Designing an antibody Fv against a Hymenobacter DUF6970 domain-containing protein

The target is a DUF6970 domain-containing protein from Hymenobacter, its residues written here without a chain prefix: MKRTLTLIMLGTLGLNACKKDEVTEDIPGCITQEVEAFTVNSTCKTTGLTTGASVKQYRFQNDLVYVFDEGSCQAGFSLVYNQKCEGIGSLGGFAGSTKINGESFSKAEFMRTIWQN

The starting Fv has a heavy chain (HC) and a light chain (LC), each numbered sequentially: VH: EVQLQESGPSLVKPSQTLSLTCSVTGDTSRVSIRSWIRKFPGNKLEYMGYILSDVGTYYHPSLKSRISITRDTSKNQYYLQLNSVTTEDTATYYCARGLIDYWGQGTSVTVSS VL: DIVLTQSPATLSVTPGDSVSLSCRASQSVGNSLHWYQQKSHESPRLLIKYASTLESGIPSRFSGSGSGTDFTLSINSVETEDFGMYFCQQSGGNTLTFGGGTKLEIK

Co-folded model of the target and the binder:
């Protein structure tokens, strides 16, 4: 079973330090383009037994990253993109990967869901 | 609809490099895996490897020294190179997506003098 | 490599019969076992993923069961369009491997 590193943030914890303008201003255009491409053929929907495809924003290693999760209907890969739209690693998949840049992604702070199927 | 189409030579000489292209239409996302599979005479299938966006690759250990899978996202294509081929590499080669939920039509490659 | 052994190699049936195809793994693959159908002159088609999950668009007469090392693909009331090759494939090990296939043919 693939796990999204979804923490239900108490939305105020990180936000006291980042209240200014962080979330609504930080989605790069290339990320929105990839979201549009990703959703066209992302058929994995959340049900009682499956976790559907999603795109979520996290803060990791003091930067914003975007996790494109194909859901548990598929091979279970999540790709992690930085603000420059460079792929910096993957999570889950056949090997069940949990690390990005040598550090556990469980340390990432969930920011928001950009898209959920 | 998602479609994959293989292209490349149908005949390659021993010791040369086999180069194949998979052209993808109907899916421009970089997230799902792109793979190569081959079917030998006698209906034996081998999963050769995959590429995961610009993040990484996986290769079957028996091929690791000779195989390369790369991609060009601007053309929505990905590629197989298999070096130092022998007659044992004669097979139908398929490109594929995902787990595998989409298969190309396959391209027959013969390695012969 | 994890070896997948499919049996029988050939299964001859009349349309309307119900059949079961076996796939056995040399090591446990958990539920990471998938089934494909390949008809003559066509590419393979995914039927069942993760042992028992039916792929979208596949008729409900197909079902899968098993875990660990022993897996079964069942076809309830075979139709004429079902004849062809059936392959299992595992993704639970360090390598991805296929079984040798079962040919389902008309008696």

All structures and binding effects here are computed by a model, not measured.

Gain, loss or no change from HC S53G + HC L99I? A predicted gain, and this design becomes the incumbent, the best so far and the base for further mutations. In CDR-H2, HC G53 gives up the serine's hydrogen bond to Y81 and only grazes L79. In CDR-H3, where leucine merely brushes Q74 and F94, HC I99 rests firmly against Q74. Branching closer to the backbone may suit this spot, though either mutation could be responsible.

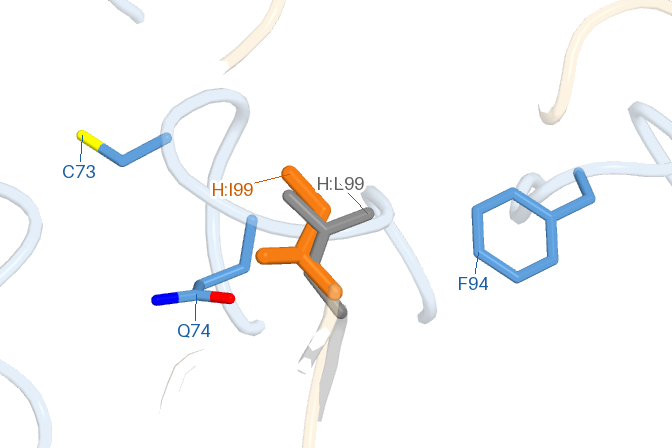
HC L99I, with the old side chain in gray, the new one in orange and target residues C73, Q74 and F94 in blue. The close-ups each come from a single predicted structure, whose polar contacts are dashed; the discussion ignores those that don't recur across predictions.

Does the HC S29Y + HC Y50F variant improve binding to the target? No, the prediction is a large regression. HC S29, in CDR-H1, hydrogen-bonds to E34 on a target helix. Tyrosine loses that bond and lies against A37 and N41, while the backbone bonds from HC G26 to N41 and HC R30 to E34 also disappear. HC F50 still meets F77 and F94, so the likelier culprit is a bulky ring unsettling CDR-H1.

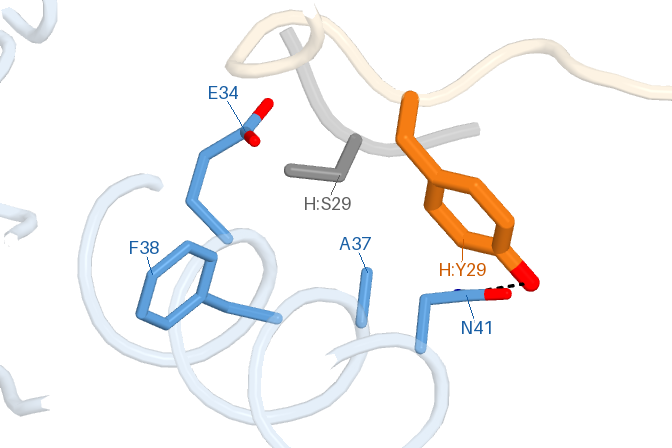
HC S29Y with target residues E34, A37, F38 and N41.

Does HC S29L + HC V31L strengthen binding? No, predicted binding gets much weaker, and the model cannot place the antibody reliably. In the incumbent, HC S29 bonds to E34 and HC V31 nestles among F38, F68 and L79. Leucine has no hydroxyl to offer at the first site and may be too large for the second.

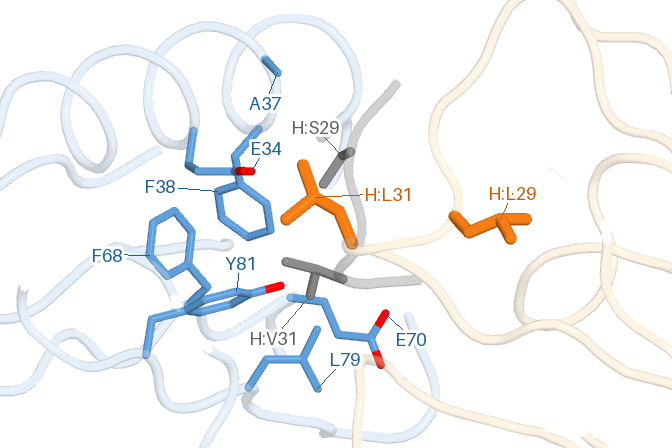
HC S29L + HC V31L with target residues including E34, A37, F38, F68 and L79.

Were the binder to carry HC S29V + HC L52Y, how would it fare against the incumbent? Far worse, the model predicts, with no dependable structure to inspect. Valine is small but cannot replace the serine's bond to E34. Tyrosine may also crowd the hydrophobic surface of F77 and L79, where HC L52 sits.

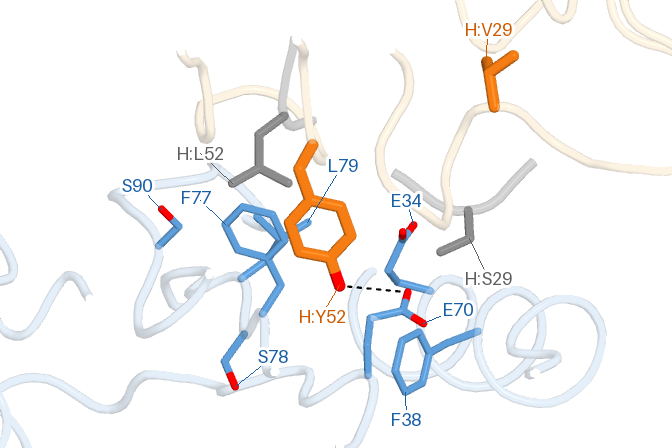
HC S29V + HC L52Y with target residues including E34, F38, F77, L79 and S90.

Is the effect of HC R30T + LC S91D on affinity positive, negative or null? Strongly negative in the prediction, which leaves the binding geometry uncertain. HC R30 forms a salt bridge and a backbone hydrogen bond with E34 and leans on Y81, while LC S91, in CDR-L3, touches F94. Threonine lacks arginine's charge and reach, and aspartate would put a negative charge beside a hydrophobic ring. Either could be costly.

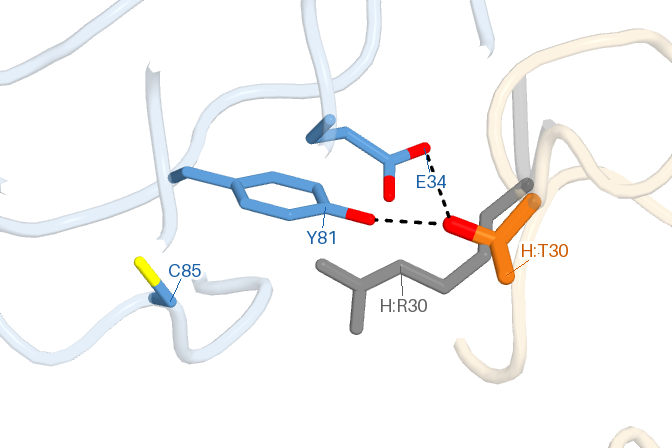
HC R30T with target residues E34, Y81 and C85.

After HC T28K + HC G98R, does the antibody bind more or less avidly? Apparently neither: predicted binding looks about the same, so the incumbent stays. HC K28 skims A37 just as threonine does. HC G98 hardly reaches Q74, whereas arginine lies against it, forms a salt bridge with E70 and bonds to the N41 backbone. HC V31 gains contact with E70 too. The cost of desolvating and immobilizing a long charged side chain may cancel these additions.

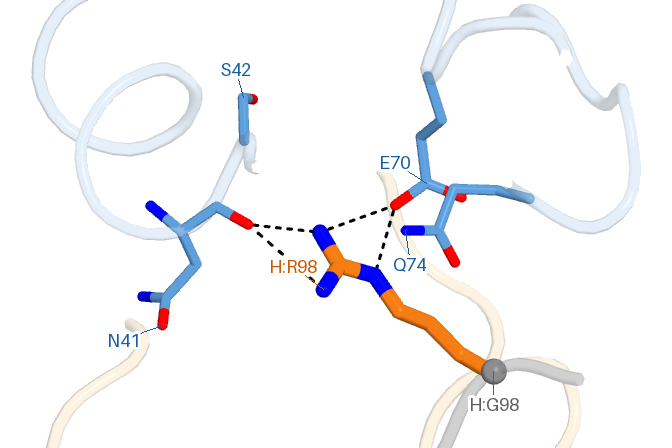
HC G98R with target residues N41, S42, E70 and Q74.

Gain, loss or no change from HC Y50N + HC I99Q? A predicted loss. HC Q99 stays against Q74 and adds a backbone hydrogen bond to it, but HC N50 scarcely reaches F77 and F94, both of which the tyrosine engages. LC S91 loses F94 and HC L52 loses L79, although HC Y58 picks up F94. A small polar amide is plausibly a poor substitute for a ring beside these phenylalanines.

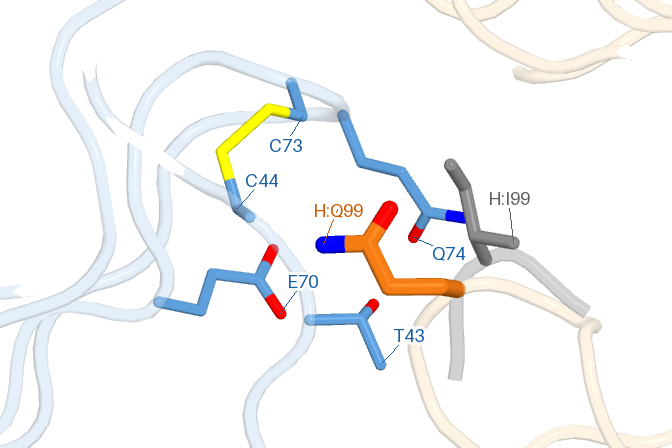
HC I99Q, with the old binder laid onto the new pose, and target residues T43, C44, E70, C73 and Q74.

Is the HC S29V + HC S32Y variant an improvement? No, it is a steep computed regression, and no trustworthy complex emerges. The hydroxyl that HC S29 offers E34 is again missing. HC S32 only just reaches E70, but such light contact need not mean there is room for a tyrosine.

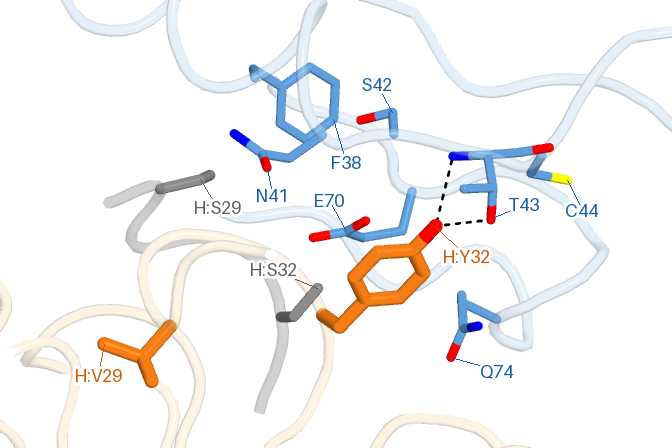
HC S29V + HC S32Y with target residues including F38, N41, E70 and Q74.

Does HC I33M + LC K49V strengthen the hold on the target? No, modelled binding gets far weaker, and the antibody shifts position. HC I33 touches both F77 and F94, while the more flexible methionine keeps only F77. In the framework, LC K49 donates a hydrogen bond to the C73 backbone, whereas valine makes no lasting contact. The bonds from HC G26 to N41 and LC Y50 to Q74 go as well, suggesting a disturbance across the interface.

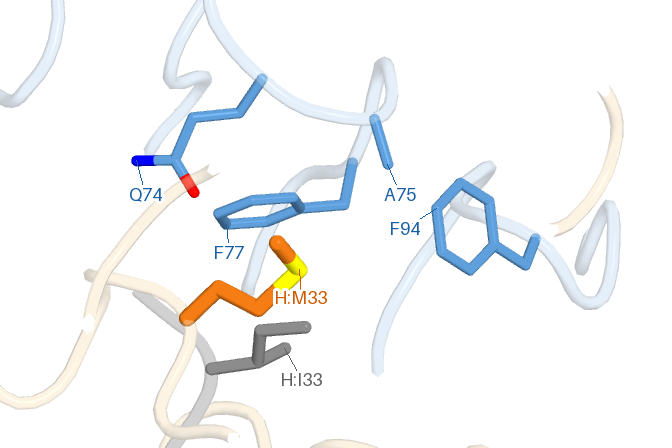
HC I33M with target residues Q74, A75, F77 and F94.

With HC R97H + HC I99H, how would the binder compare with the incumbent? It is expected to do far worse, and the model settles on no convincing arrangement. HC R97 has only a glancing contact with N41, so any importance it has may lie in supporting CDR-H3. A flat, polar histidine may also fit against Q74 less well than HC I99 does.

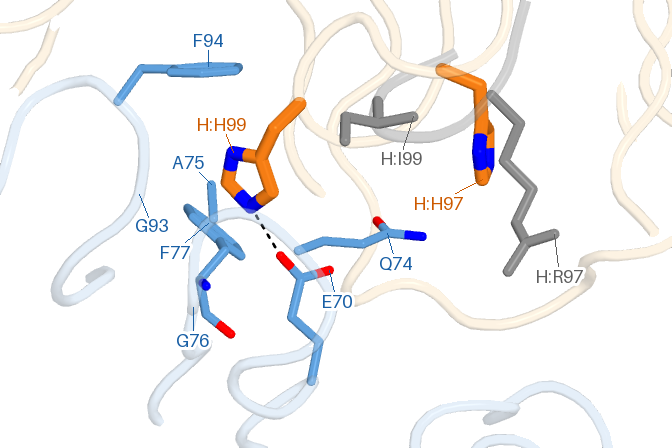
HC R97H + HC I99H with target residues including E70, Q74, F77 and F94.

Is the effect of HC I99F + LC S91A on affinity positive, negative or null? Sharply negative, by the model's estimate. HC F99 reaches beyond Q74 to A75, F77 and F94, but LC A91 lets go of F94 and HC Y50 loses F77. The bonds from HC G26 to N41 and LC Y50 to Q74 vanish, though HC D27 and HC R97 now bond to N41. The large ring may win its contacts at its neighbors' expense.

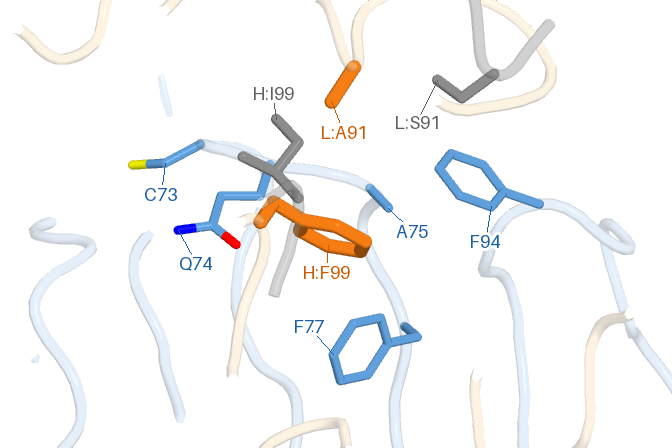
HC I99F + LC S91A with target residues C73, Q74, A75, F77 and F94.

After HC D27T + HC G53A, is binding more or less avid? Less avid, the prediction suggests. Both positions stay at the margin: HC T27 brushes A37 as well as N41, and HC A53 brushes Y81 as well as L79. These faint contacts explain little. The clearer change is the loss of the HC G26 backbone bond to N41, perhaps because the adjacent threonine reshapes the loop.

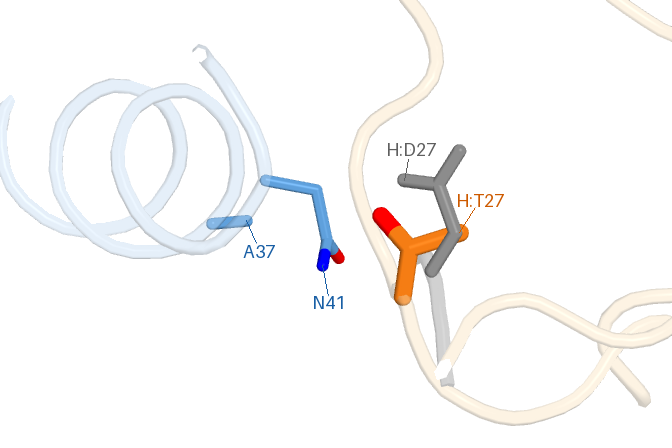
HC D27T with target residues A37 and N41.

Gain, loss or no change from HC G26T + HC D101H? A computed loss. HC T26 preserves the backbone bond to N41, but HC H101 trades the aspartate's hydrogen bond to Q74 for faint contact with T43 and Q74. LC Y50 also loses its bond to Q74, HC L52 leaves F77 and LC S91 leaves F94. Despite some added CDR-H1 contacts, the design may miss a carboxylate to partner the glutamine.

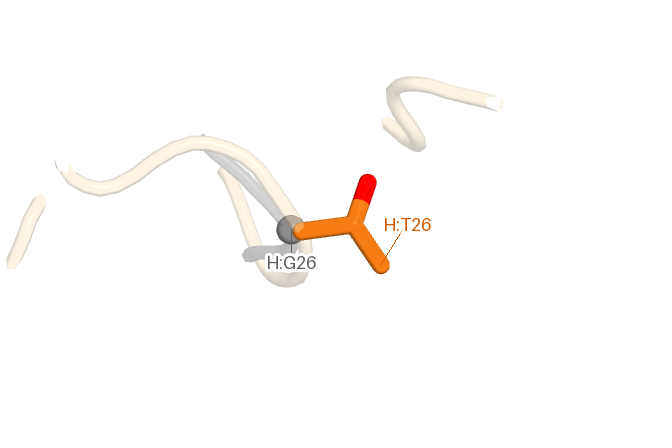
HC G26T, with no target residue close enough to be drawn.

Does the HC R30K + LC L96V variant represent an improvement? Yes, a predicted improvement, and it becomes the incumbent. HC K30 keeps the backbone bond to E34 but gives up the salt bridge and the Y81 contact, while LC V96 meets F94 as leucine does. Elsewhere, HC S32 now hydrogen-bonds to E70, HC V31 presses against E70 and HC I99 reaches F94, although HC L52 leaves F77 and L79 and LC Y50 loses its bond to Q74. The smaller side chains may let the central loops seat better, but the round cannot separate their effects.

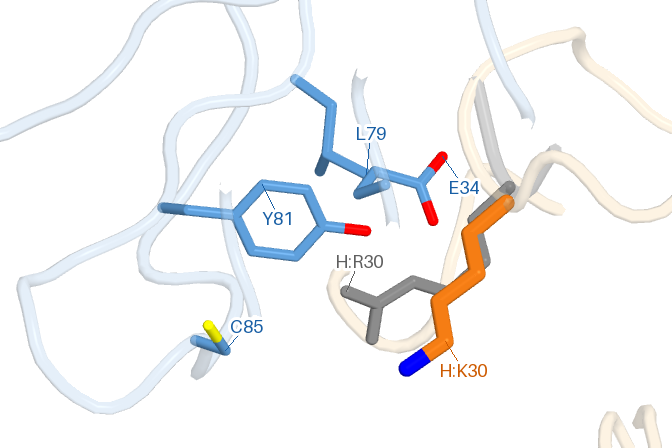
HC R30K with target residues E34, L79, Y81 and C85.

Does HC G53E + HC R97F strengthen binding? No, it is predicted to become much weaker. HC E53 makes fuller contact with L79 than glycine does, and HC F97 loses the arginine's light touch on N41. The antibody moves, forming some new contacts but separating HC V2 and HC G26 from their usual interactions with N41 and breaking the HC S29 bond to E34. A charge against hydrophobic L79, or altered support for CDR-H3, could drive the shift.

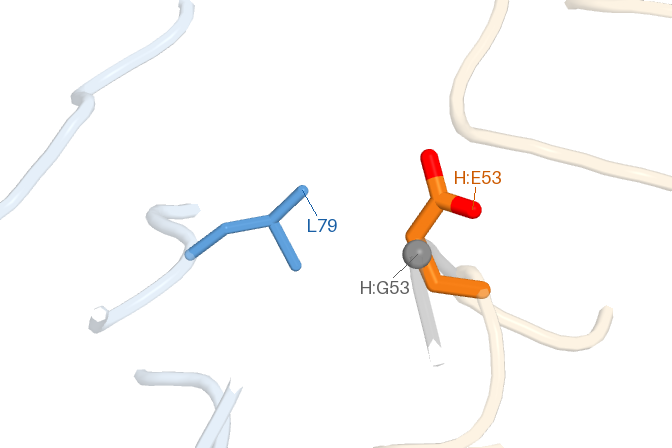
HC G53E with target residue L79.

Were the binder to carry LC S91D + LC G92N, how would it fare? Far worse than the incumbent, according to the model. LC D91 retains only a trace of the serine's contact with F94, and LC N92, like glycine, has no stable target partner. HC I33 loses F94, and HC V31 and HC S32 lose E70, which gains elsewhere apparently fail to offset. As in the earlier round with LC S91D, a carboxylate near F94 is a reasonable suspect.

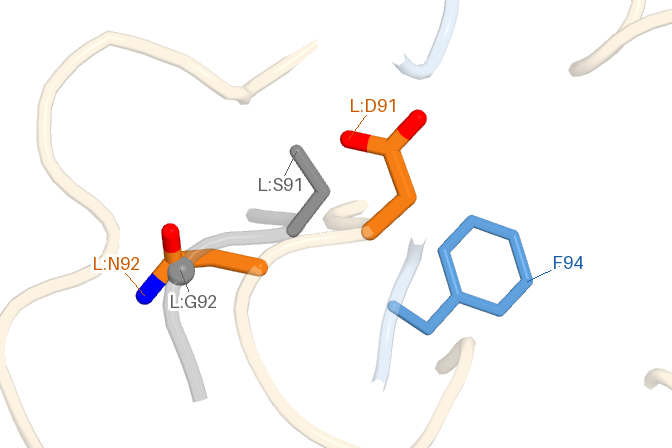
LC S91D + LC G92N with target residue F94.

The best design overall carries HC R30K + HC S53G + HC L99I + LC L96V and is predicted to bind far better than the start, with a confidently modelled interface: VH: EVQLQESGPSLVKPSQTLSLTCSVTGDTSKVSIRSWIRKFPGNKLEYMGYILGDVGTYYHPSLKSRISITRDTSKNQYYLQLNSVTTEDTATYYCARGIIDYWGQGTSVTVSS VL: DIVLTQSPATLSVTPGDSVSLSCRASQSVGNSLHWYQQKSHESPRLLIKYASTLESGIPSRFSGSGSGTDFTLSINSVETEDFGMYFCQQSGGNTVTFGGGTKLEIK

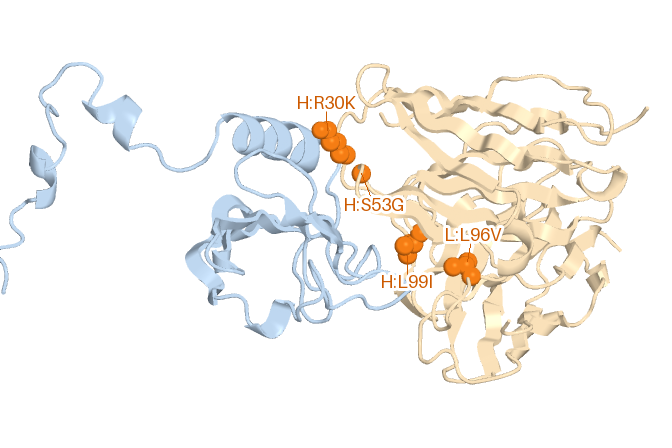
The whole final complex, with the target in pale blue, the binder in pale orange and the side chains that differ from the start as orange spheres.

What, then, does this target want from a binder? Since the mutations come in pairs, preferences at single positions are inferences. Along the helix bearing E34, A37 and N41, the predictions favor a closely fitted CDR-H1, with backbone hydrogen bonds from HC G26 and HC K30 and a small hydroxyl side chain at HC 29. The salt bridge to E34 appears dispensable. Compact, hydrophobic HC V31 sits among F38, F68 and L79, and small, polar HC S32 bonds to E70.

Around F77 and F94, the predictions favor an aromatic ring at HC 50 and a branched hydrophobic residue at HC 33, with HC I99, LC V96 and neutral LC S91 also surrounding F94. Q74 is served by HC I99 and the carboxylate of HC D101. Near L79, the favored design has glycine at HC 53 and a small hydrophobic valine at HC 55.

The predictions disfavor designs that replace HC S29 or HC R97, bring a negative charge near F94 or L79, or put rings at HC 32, HC 52 or HC 99. Extra contacts alone do not raise predicted affinity. What the model favors here are modest substitutions, of equal or smaller size, that keep the helix and the phenylalanine patch engaged together.